Antibody replacements at the interface with MKP1

The antibody Fv covers a surface of Arabidopsis thaliana protein-tyrosine-phosphatase MKP1 where strands and loops meet a helical face, mixing hydrophobic and acidic side chains.

Target sequence: ECSKVADHIYVGGDAVAKDKSILKNNGITHILNCVGFICPEYFKSDFCYRSLWLQDSPSEDITSILYDVFDYFEDVREQSGRIFVHCCQGVSRSTSLVIAYLMWREGQSFDDAFQYVKSARGIADPNMGFACQLLQCQKRVHA

Starting Fv: VH: EVQLVESGGGLVQPGRSLRLSCTASGFTFGDYAMDWVRQAPGKGLEWVAEIRSKAYHYSTYYAESVKGRFTISRDDSKSIVYLQMNSLRTEDTALYYCTRERPFQYYFDYWGKGTTVTVSS VL: DIQMTQSPSSVSASVGDRVTITCRASQSIRNFLNWYQQKPGKAPKLLIYKASSLQSGVPSRFSGSGSGTDFTLTISSLQPEDFASYFCQQSYRLPWTFGGGTKVEME

Computed backbone of the complex, before any changes:
């Protein structure tokens, strides 16, 4: 399932990532692959790819790359593009990045951003470590 | 101020090896990808190799012309990036620049002065 | 691999002239196009990133435009220090590739 979680941001898993028709039907121009070791760039000629290497583990540090991701989401928005952010299942890694972006871009609390993303994608469920990291960095990203 | 200082260039015979070093200062080295870009005498620029930061798992990438012969590496504790060049060929003759790369954007915002590698018999 | 073709290969111009350099990509690279200036005997210096964004410290007489496959670097009024070679570079997809360069020289 390809879920629209912000005006220019879509989230899903590997099943959507390898389905060109779903991606094109949603007007996707850019792809952020959170699991670059596991999933290849399926359609290099059709979409602009950027890759991260995130494990779905409470010990994985996502805060160190957040502002790189925010800058990229903003670049896509400024170009009137649409970015598809995926991991394997579209549950923890990809949704955590979008939650963080909404906290930063919209000034939302972690809880409000999480509920917003969950209302658009019901299976959104950041692992405990990611949730803790986002709660801990809330003051910093709202600065 | 950002500084990148290359060293290790020289004159070598084909088939031999050299190791280039680039010492970085003036920025948080561990936050950036680092690249080598070369320029043959009187010619244009050719990207050679890239090593990403720890946050991007130190992933490495190479131009096809050097793949299998060159190895890029880094030592974040010393703020040094290396280029090990094996099985050198005359077409590897160039001025080799160390460059700093912006994450996800992949442009080279700071360049060193370069170190010259001459491969001839 | 994405090929970058620059034209012209050289330009003879006088101080005060408007100079236009073009760069064409072999496929769409959206706005992932950067411009560098290289003076004789010196390392390249970033001028423009993301097709039209001016790097800090670069004079406003430099501007970039274009998207997709066709890009332009413009120097609105050439100054003596602008006689140099100019290179485009795509940052859309590995391997990163440069154009062949354009030398701007005194008429």
């Amino acid at each position: 399932e390809c879920s629209k979680v912000a005006d220019h941001i879509y989230v899903g898993g590997d099943a959507v990532a390898k389905d060109k028709s779903i991606l094109k039907n949603n007007g996707i121009t850019h792809i952020l692959n959170c699991v670059g070791f596991i999933c290849p760039e399926y359609f290099k000629s059709d979409f602009c790819y950027r890759s991260l290497w995130l494990q779905d583990s409470p010990s994985e540090d996502i805060t160190s790359i957040l502002y790189d991701v925010f800058d990229y989401f903003e670049d896509v928005r400024e170009q009137s593009g649409r970015i598809f952010v995926h991991c394997c299942q579209g549950v923890s890694r990809s949704t955590s990045l979008v939650i963080a972006y909404l906290m930063w871009r919209e000034g939302q609390s972690f809880d409000d951003a999480f509920q917003y993303v969950k209302s658009a994608r019901g299976i959104a469920d950041p692992n405990m470590g990611f949730a803790c990291q986002l709660l801990q960095c809330q003051k910093r990203v709202h600065a | 101020e950002v500084q990148l200082v290359e060293s290790g260039g020289g004159l070598v015979q084909p088939g031999r090896s050299l190791r280039l070093s680039c010492t970085a200062s003036g920025f948080t080295f561990g936050d950036y990808a680092m690249d080598w870009v070369r320029q043959a005498p009187g010619k244009g620029l050719e990207w050679v190799a890239e090593i990403r930061s720890k946050a991007y798992h130190y992933s490495t990438y190479y131009a096809e012309s050097v793949k299998g012969r060159f190895t890029i590496s880094r030592d974040d504790s010393k703020s040094i990036v290396y280029l090990q060049m094996n099985s050198l060929r005359t077409e590897d003759t160039a001025l080799y620049y160390c460059t700093r790369e912006r994450p996800f954007q992949y442009y080279f915002d700071y360049w060193g002065k370069g170190t010259t590698v001459t491969v001839s018999s | 691999d994405i090929q970058m073709t620059q034209s012209p290969s050289s330009v003879s111009a006088s101080v005060g002239d408007r100079v236009t350099i073009t760069c064409r990509a072999s496929q769409s690279i959206r706005n992932f196009l950067n411009w560098y200036q290289q003076k004789p005997g010196k390392a390249p210096k970033l001028l423009i990133y993301k097709a039209s964004s001016l790097q800090s410290g670069v004079p406003s007489r430099f501007s970039g435009s274009g998207s997709g496959t066709d890009f332009t670097l413009t120097i609105s009024s050439l100054q003596p220090e602008d006689f140099a070679s100019y290179f485009c570079q795509q940052s859309y997809r590995l391997p990163w590739t440069f154009g062949g360069g354009t030398k701007v020289e005194m008429e």

Numbering is sequential along each chain. All structures and outcomes here are computed predictions, not laboratory measurements.

At the start, heavy-chain F104 sits among target L32, R50, L52, V69 and Y72, while the light chain reaches from target K44 to Q79. Each step makes one replacement in the parent, the best design so far.

1. Light-chain Y92D, in CDR-L3, makes predicted binding far weaker. The tyrosine rests against target C48, and its backbone hydrogen-bonds to target R50. With aspartate, no reliable placement of the antibody emerges, perhaps because a small charged group cannot supply the ring's packing. The parent stays.

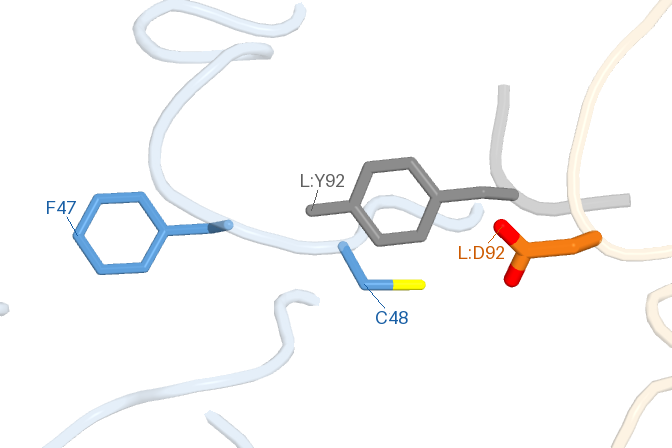
Light-chain Y92D beside target F47 and C48, with the old side chain gray, the new one orange and target residues blue. Throughout, dashed lines are the polar contacts of just the one model drawn; only those that persist from model to model count as bonds in the text.

2. Light-chain L94I, in CDR-L3, is predicted to be neutral and is not kept. Neither isomer holds a steady contact with the target, so moving the branch point plausibly matters little, although some heavy-chain contacts shift.

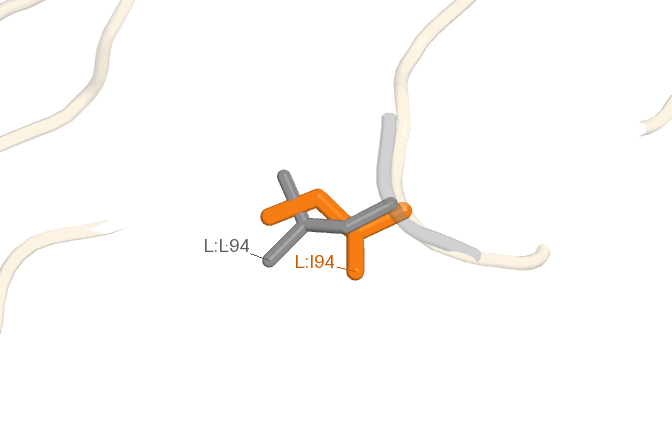
Light-chain L94I, with no target residue near enough to draw.

3. Light-chain L94N comes out ahead in the prediction and becomes the parent. Asparagine also lacks a steady target contact, but elsewhere heavy-chain R52 gains a hydrogen bond to the target S51 backbone, and heavy-chain H57 one to target E60. The benefit seems indirect, possibly through the shape of the loop.

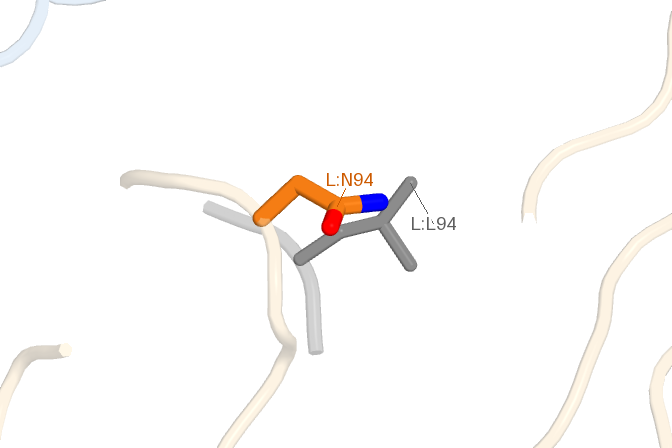
Light-chain L94N, with no target residue within drawing range.

4. Heavy-chain S59F, in CDR-H2, leaves predicted affinity about the same. Serine touches target W53, and phenylalanine reaches target F37 as well. Packing on target D68, V69 and Q79 is reduced elsewhere, which may offset the gain. Serine stays.

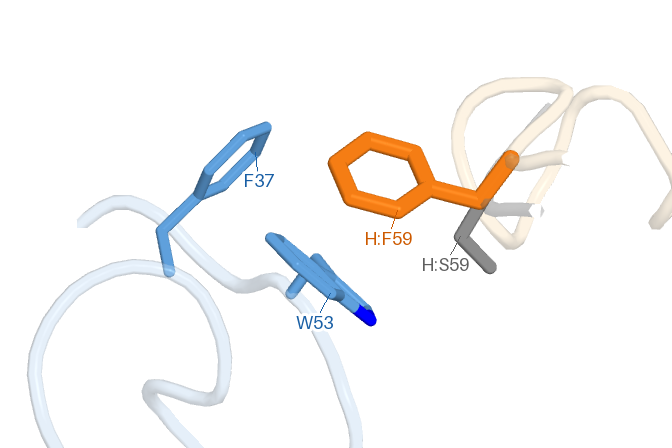
Heavy-chain S59F with target F37 and W53.

5. Heavy-chain R102E, in CDR-H3, comes out level in the prediction and is set aside. Arginine forms a salt bridge with target D68, whereas glutamate finds no steady partner. The antibody also docks differently, so this says little about the bridge's own worth.

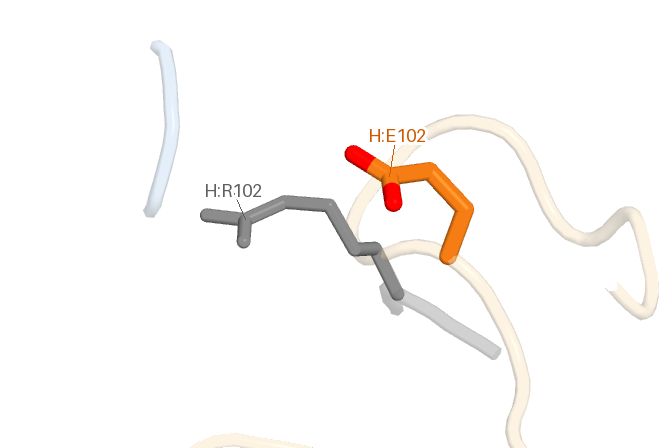
Heavy-chain R102E, with the old binder superimposed on the new pose and no target residue close enough to draw.

6. Heavy-chain S59A is predicted to be neutral, and the parent stands. Alanine touches target W53 just as serine does, suggesting that the hydroxyl is dispensable.

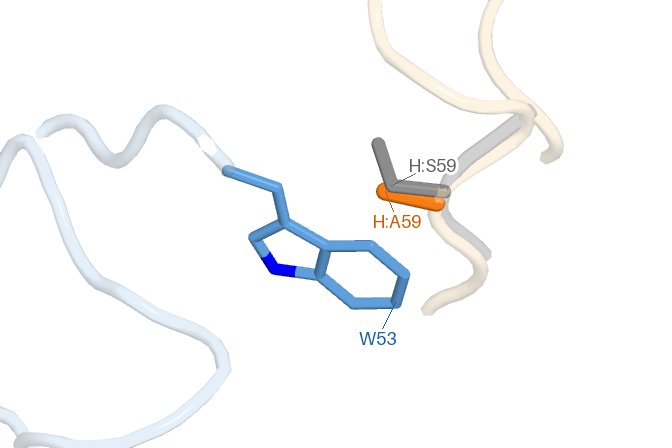
Heavy-chain S59A beside target W53.

7. With heavy-chain S59V, the modelled interface improves slightly, and valine is carried forward. It keeps the contact with target W53 and adds target F37. Phenylalanine reaches both without benefit, so the compact branched shape may fit a little better, though the margin is small.

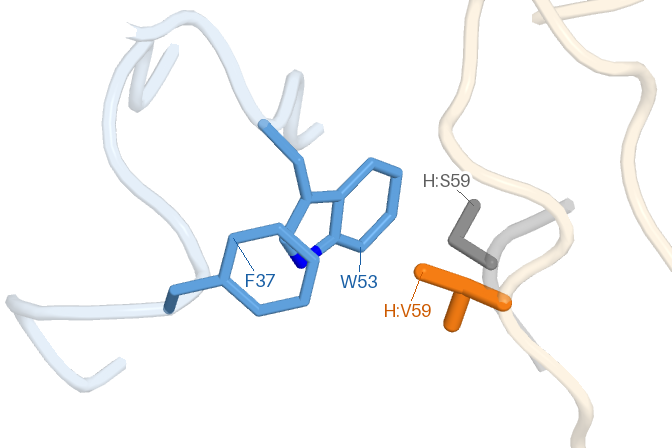
Heavy-chain S59V with target F37 and W53.

8. Light-chain R93N, in CDR-L3, makes predicted binding far stronger and joins the parent. Arginine lies against target K44 and hydrogen-bonds to its backbone. Asparagine retains both contacts and adds bonds to the backbones of target F47 and Y49. Its short amide, both donor and acceptor, seems well matched to this stretch of main chain. Light-chain R30 also gains hydrogen bonds to target Q79.

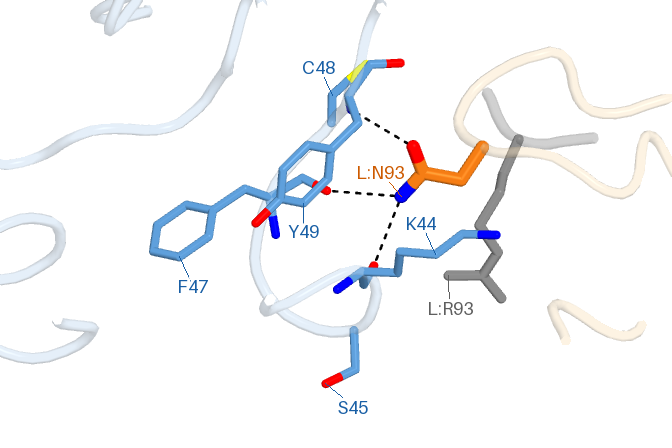
Light-chain R93N among target K44, S45, F47, C48 and Y49.

9. Light-chain N94L, restoring the original leucine, lowers predicted affinity, so asparagine stays. Either residue now bonds to target K44 through its own backbone. The contacts do not explain the difference, but the preference agrees with step 3.

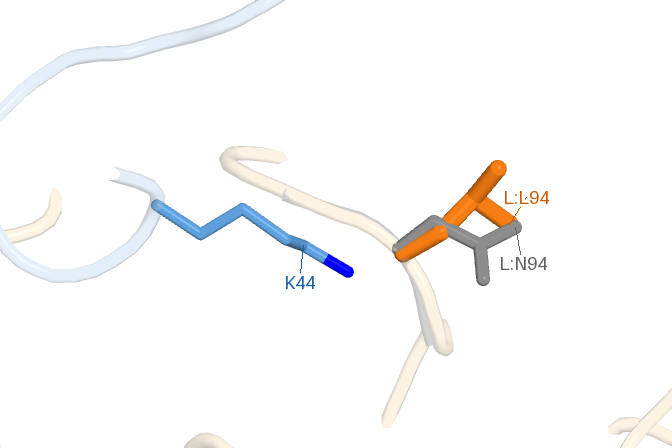
Light-chain N94L beside target K44.

10. With light-chain N93W, the modelled interface deteriorates sharply, and the replacement is dropped. Tryptophan leans on target K44 and S45 but loses asparagine's hydrogen bonds to the target backbone. Bulk apparently cannot substitute for that polar fit.

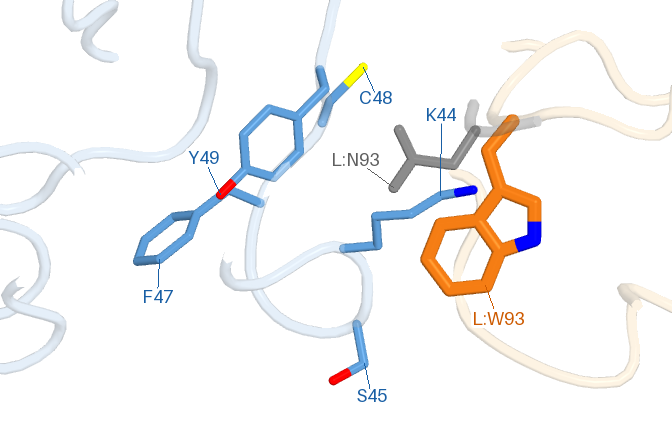
Light-chain N93W among target K44, S45, F47, C48 and Y49.

11. Light-chain F32W, in CDR-L1, is predicted to be beneficial and is kept. Phenylalanine nestles against target H30, C48 and Y72. Tryptophan preserves these contacts, extends to target D75 and hydrogen-bonds to target H30. The indole probably helps by offering a broader face together with an NH donor.

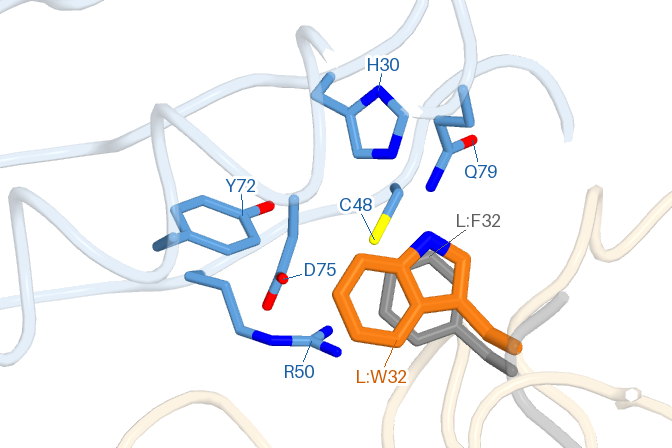
Light-chain F32W with target H30, C48, R50, Y72, D75 and Q79.

12. Heavy-chain F104W, in CDR-H3, leaves predicted binding essentially unchanged. Both rings touch target L32, R50, L52, D68, V69 and Y72, and the backbone bond to target R50 persists. The larger ring appears to fit without finding new partners. Phenylalanine remains.

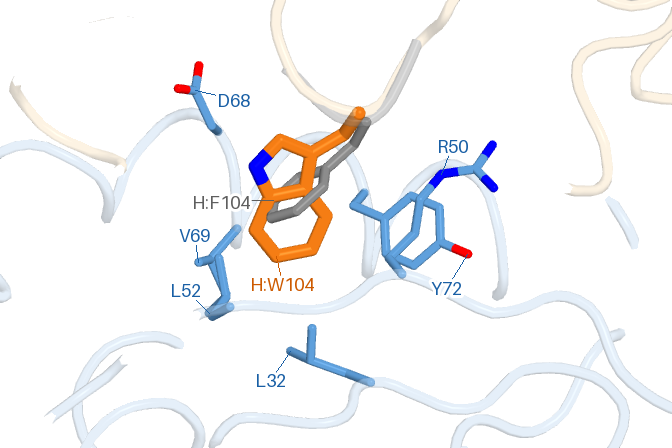
Heavy-chain F104W among target L32, R50, L52, D68, V69 and Y72.

13. Heavy-chain F104L comes out about even in the prediction and is not adopted. Leucine keeps the backbone bond to target R50, but its packing shrinks to target D68 and V69. A smaller hydrophobic group seems sufficient here.

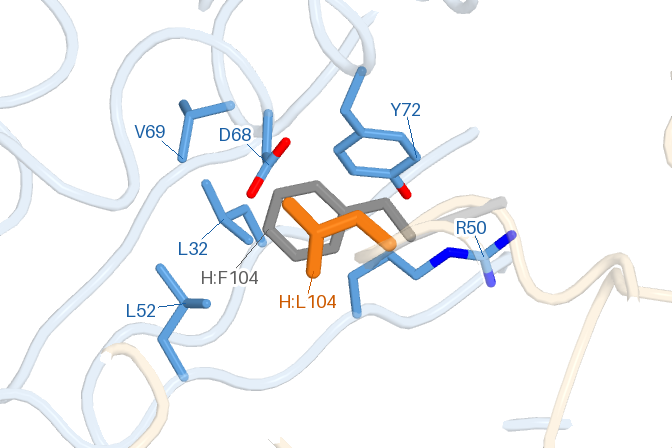
Heavy-chain F104L among target L32, R50, L52, D68, V69 and Y72.

14. Heavy-chain F104Q is predicted to be strongly deleterious, and the parent is retained. The antibody no longer settles into a dependable pose. Glutamine is close to leucine in size, so the likely cause is polarity: burying an amide in this largely hydrophobic patch would be costly.

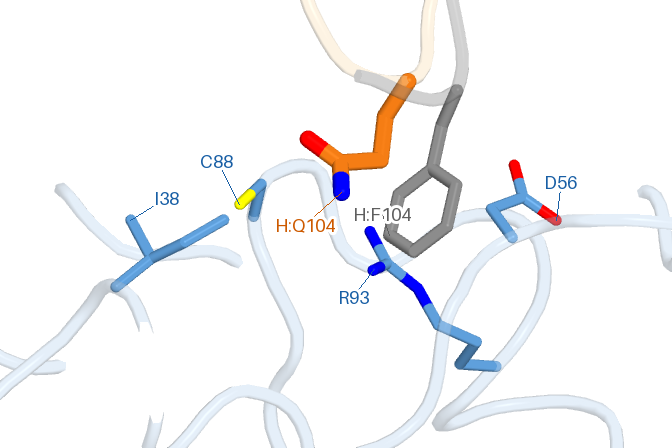
Heavy-chain F104Q, with the old binder superimposed on the new pose, near target I38, D56, C88 and R93.

The best design overall comes from step 11 and combines heavy-chain S59V with light-chain F32W, R93N and L94N. Its predicted binding is far stronger than the start's, and its interface is modelled with confidence.

Final Fv: VH: EVQLVESGGGLVQPGRSLRLSCTASGFTFGDYAMDWVRQAPGKGLEWVAEIRSKAYHYVTYYAESVKGRFTISRDDSKSIVYLQMNSLRTEDTALYYCTRERPFQYYFDYWGKGTTVTVSS VL: DIQMTQSPSSVSASVGDRVTITCRASQSIRNWLNWYQQKPGKAPKLLIYKASSLQSGVPSRFSGSGSGTDFTLTISSLQPEDFASYFCQQSYNNPWTFGGGTKVEME

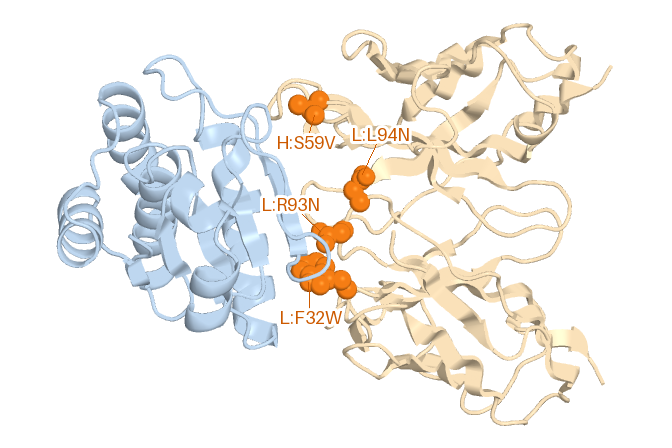
The whole final complex, with the target pale blue, the binder pale orange and side chains that differ from the start as orange spheres.

The predictions favor a hydrophobic anchor flanked by well-placed hydrogen bonds. At heavy-chain 104, phenylalanine, tryptophan and leucine serve about equally. On the light chain, they favor tyrosine at 92 against target F47 and C48, asparagine at 93 to bond with the target backbone, and tryptophan at 32 beside target H30 and Y72. Asparagine is preferred at light-chain 94 for reasons that remain unclear, and valine has a slight edge at the tolerant heavy-chain 59.

Heavy-chain Y56, H57 and Q105 and light-chain K50 supply polar partners for the target's acidic residues, although no step tests them. The replacements to avoid, by these predictions, are glutamine at heavy-chain 104, aspartate at light-chain 92, tryptophan at light-chain 93 and, less severely, leucine at light-chain 94.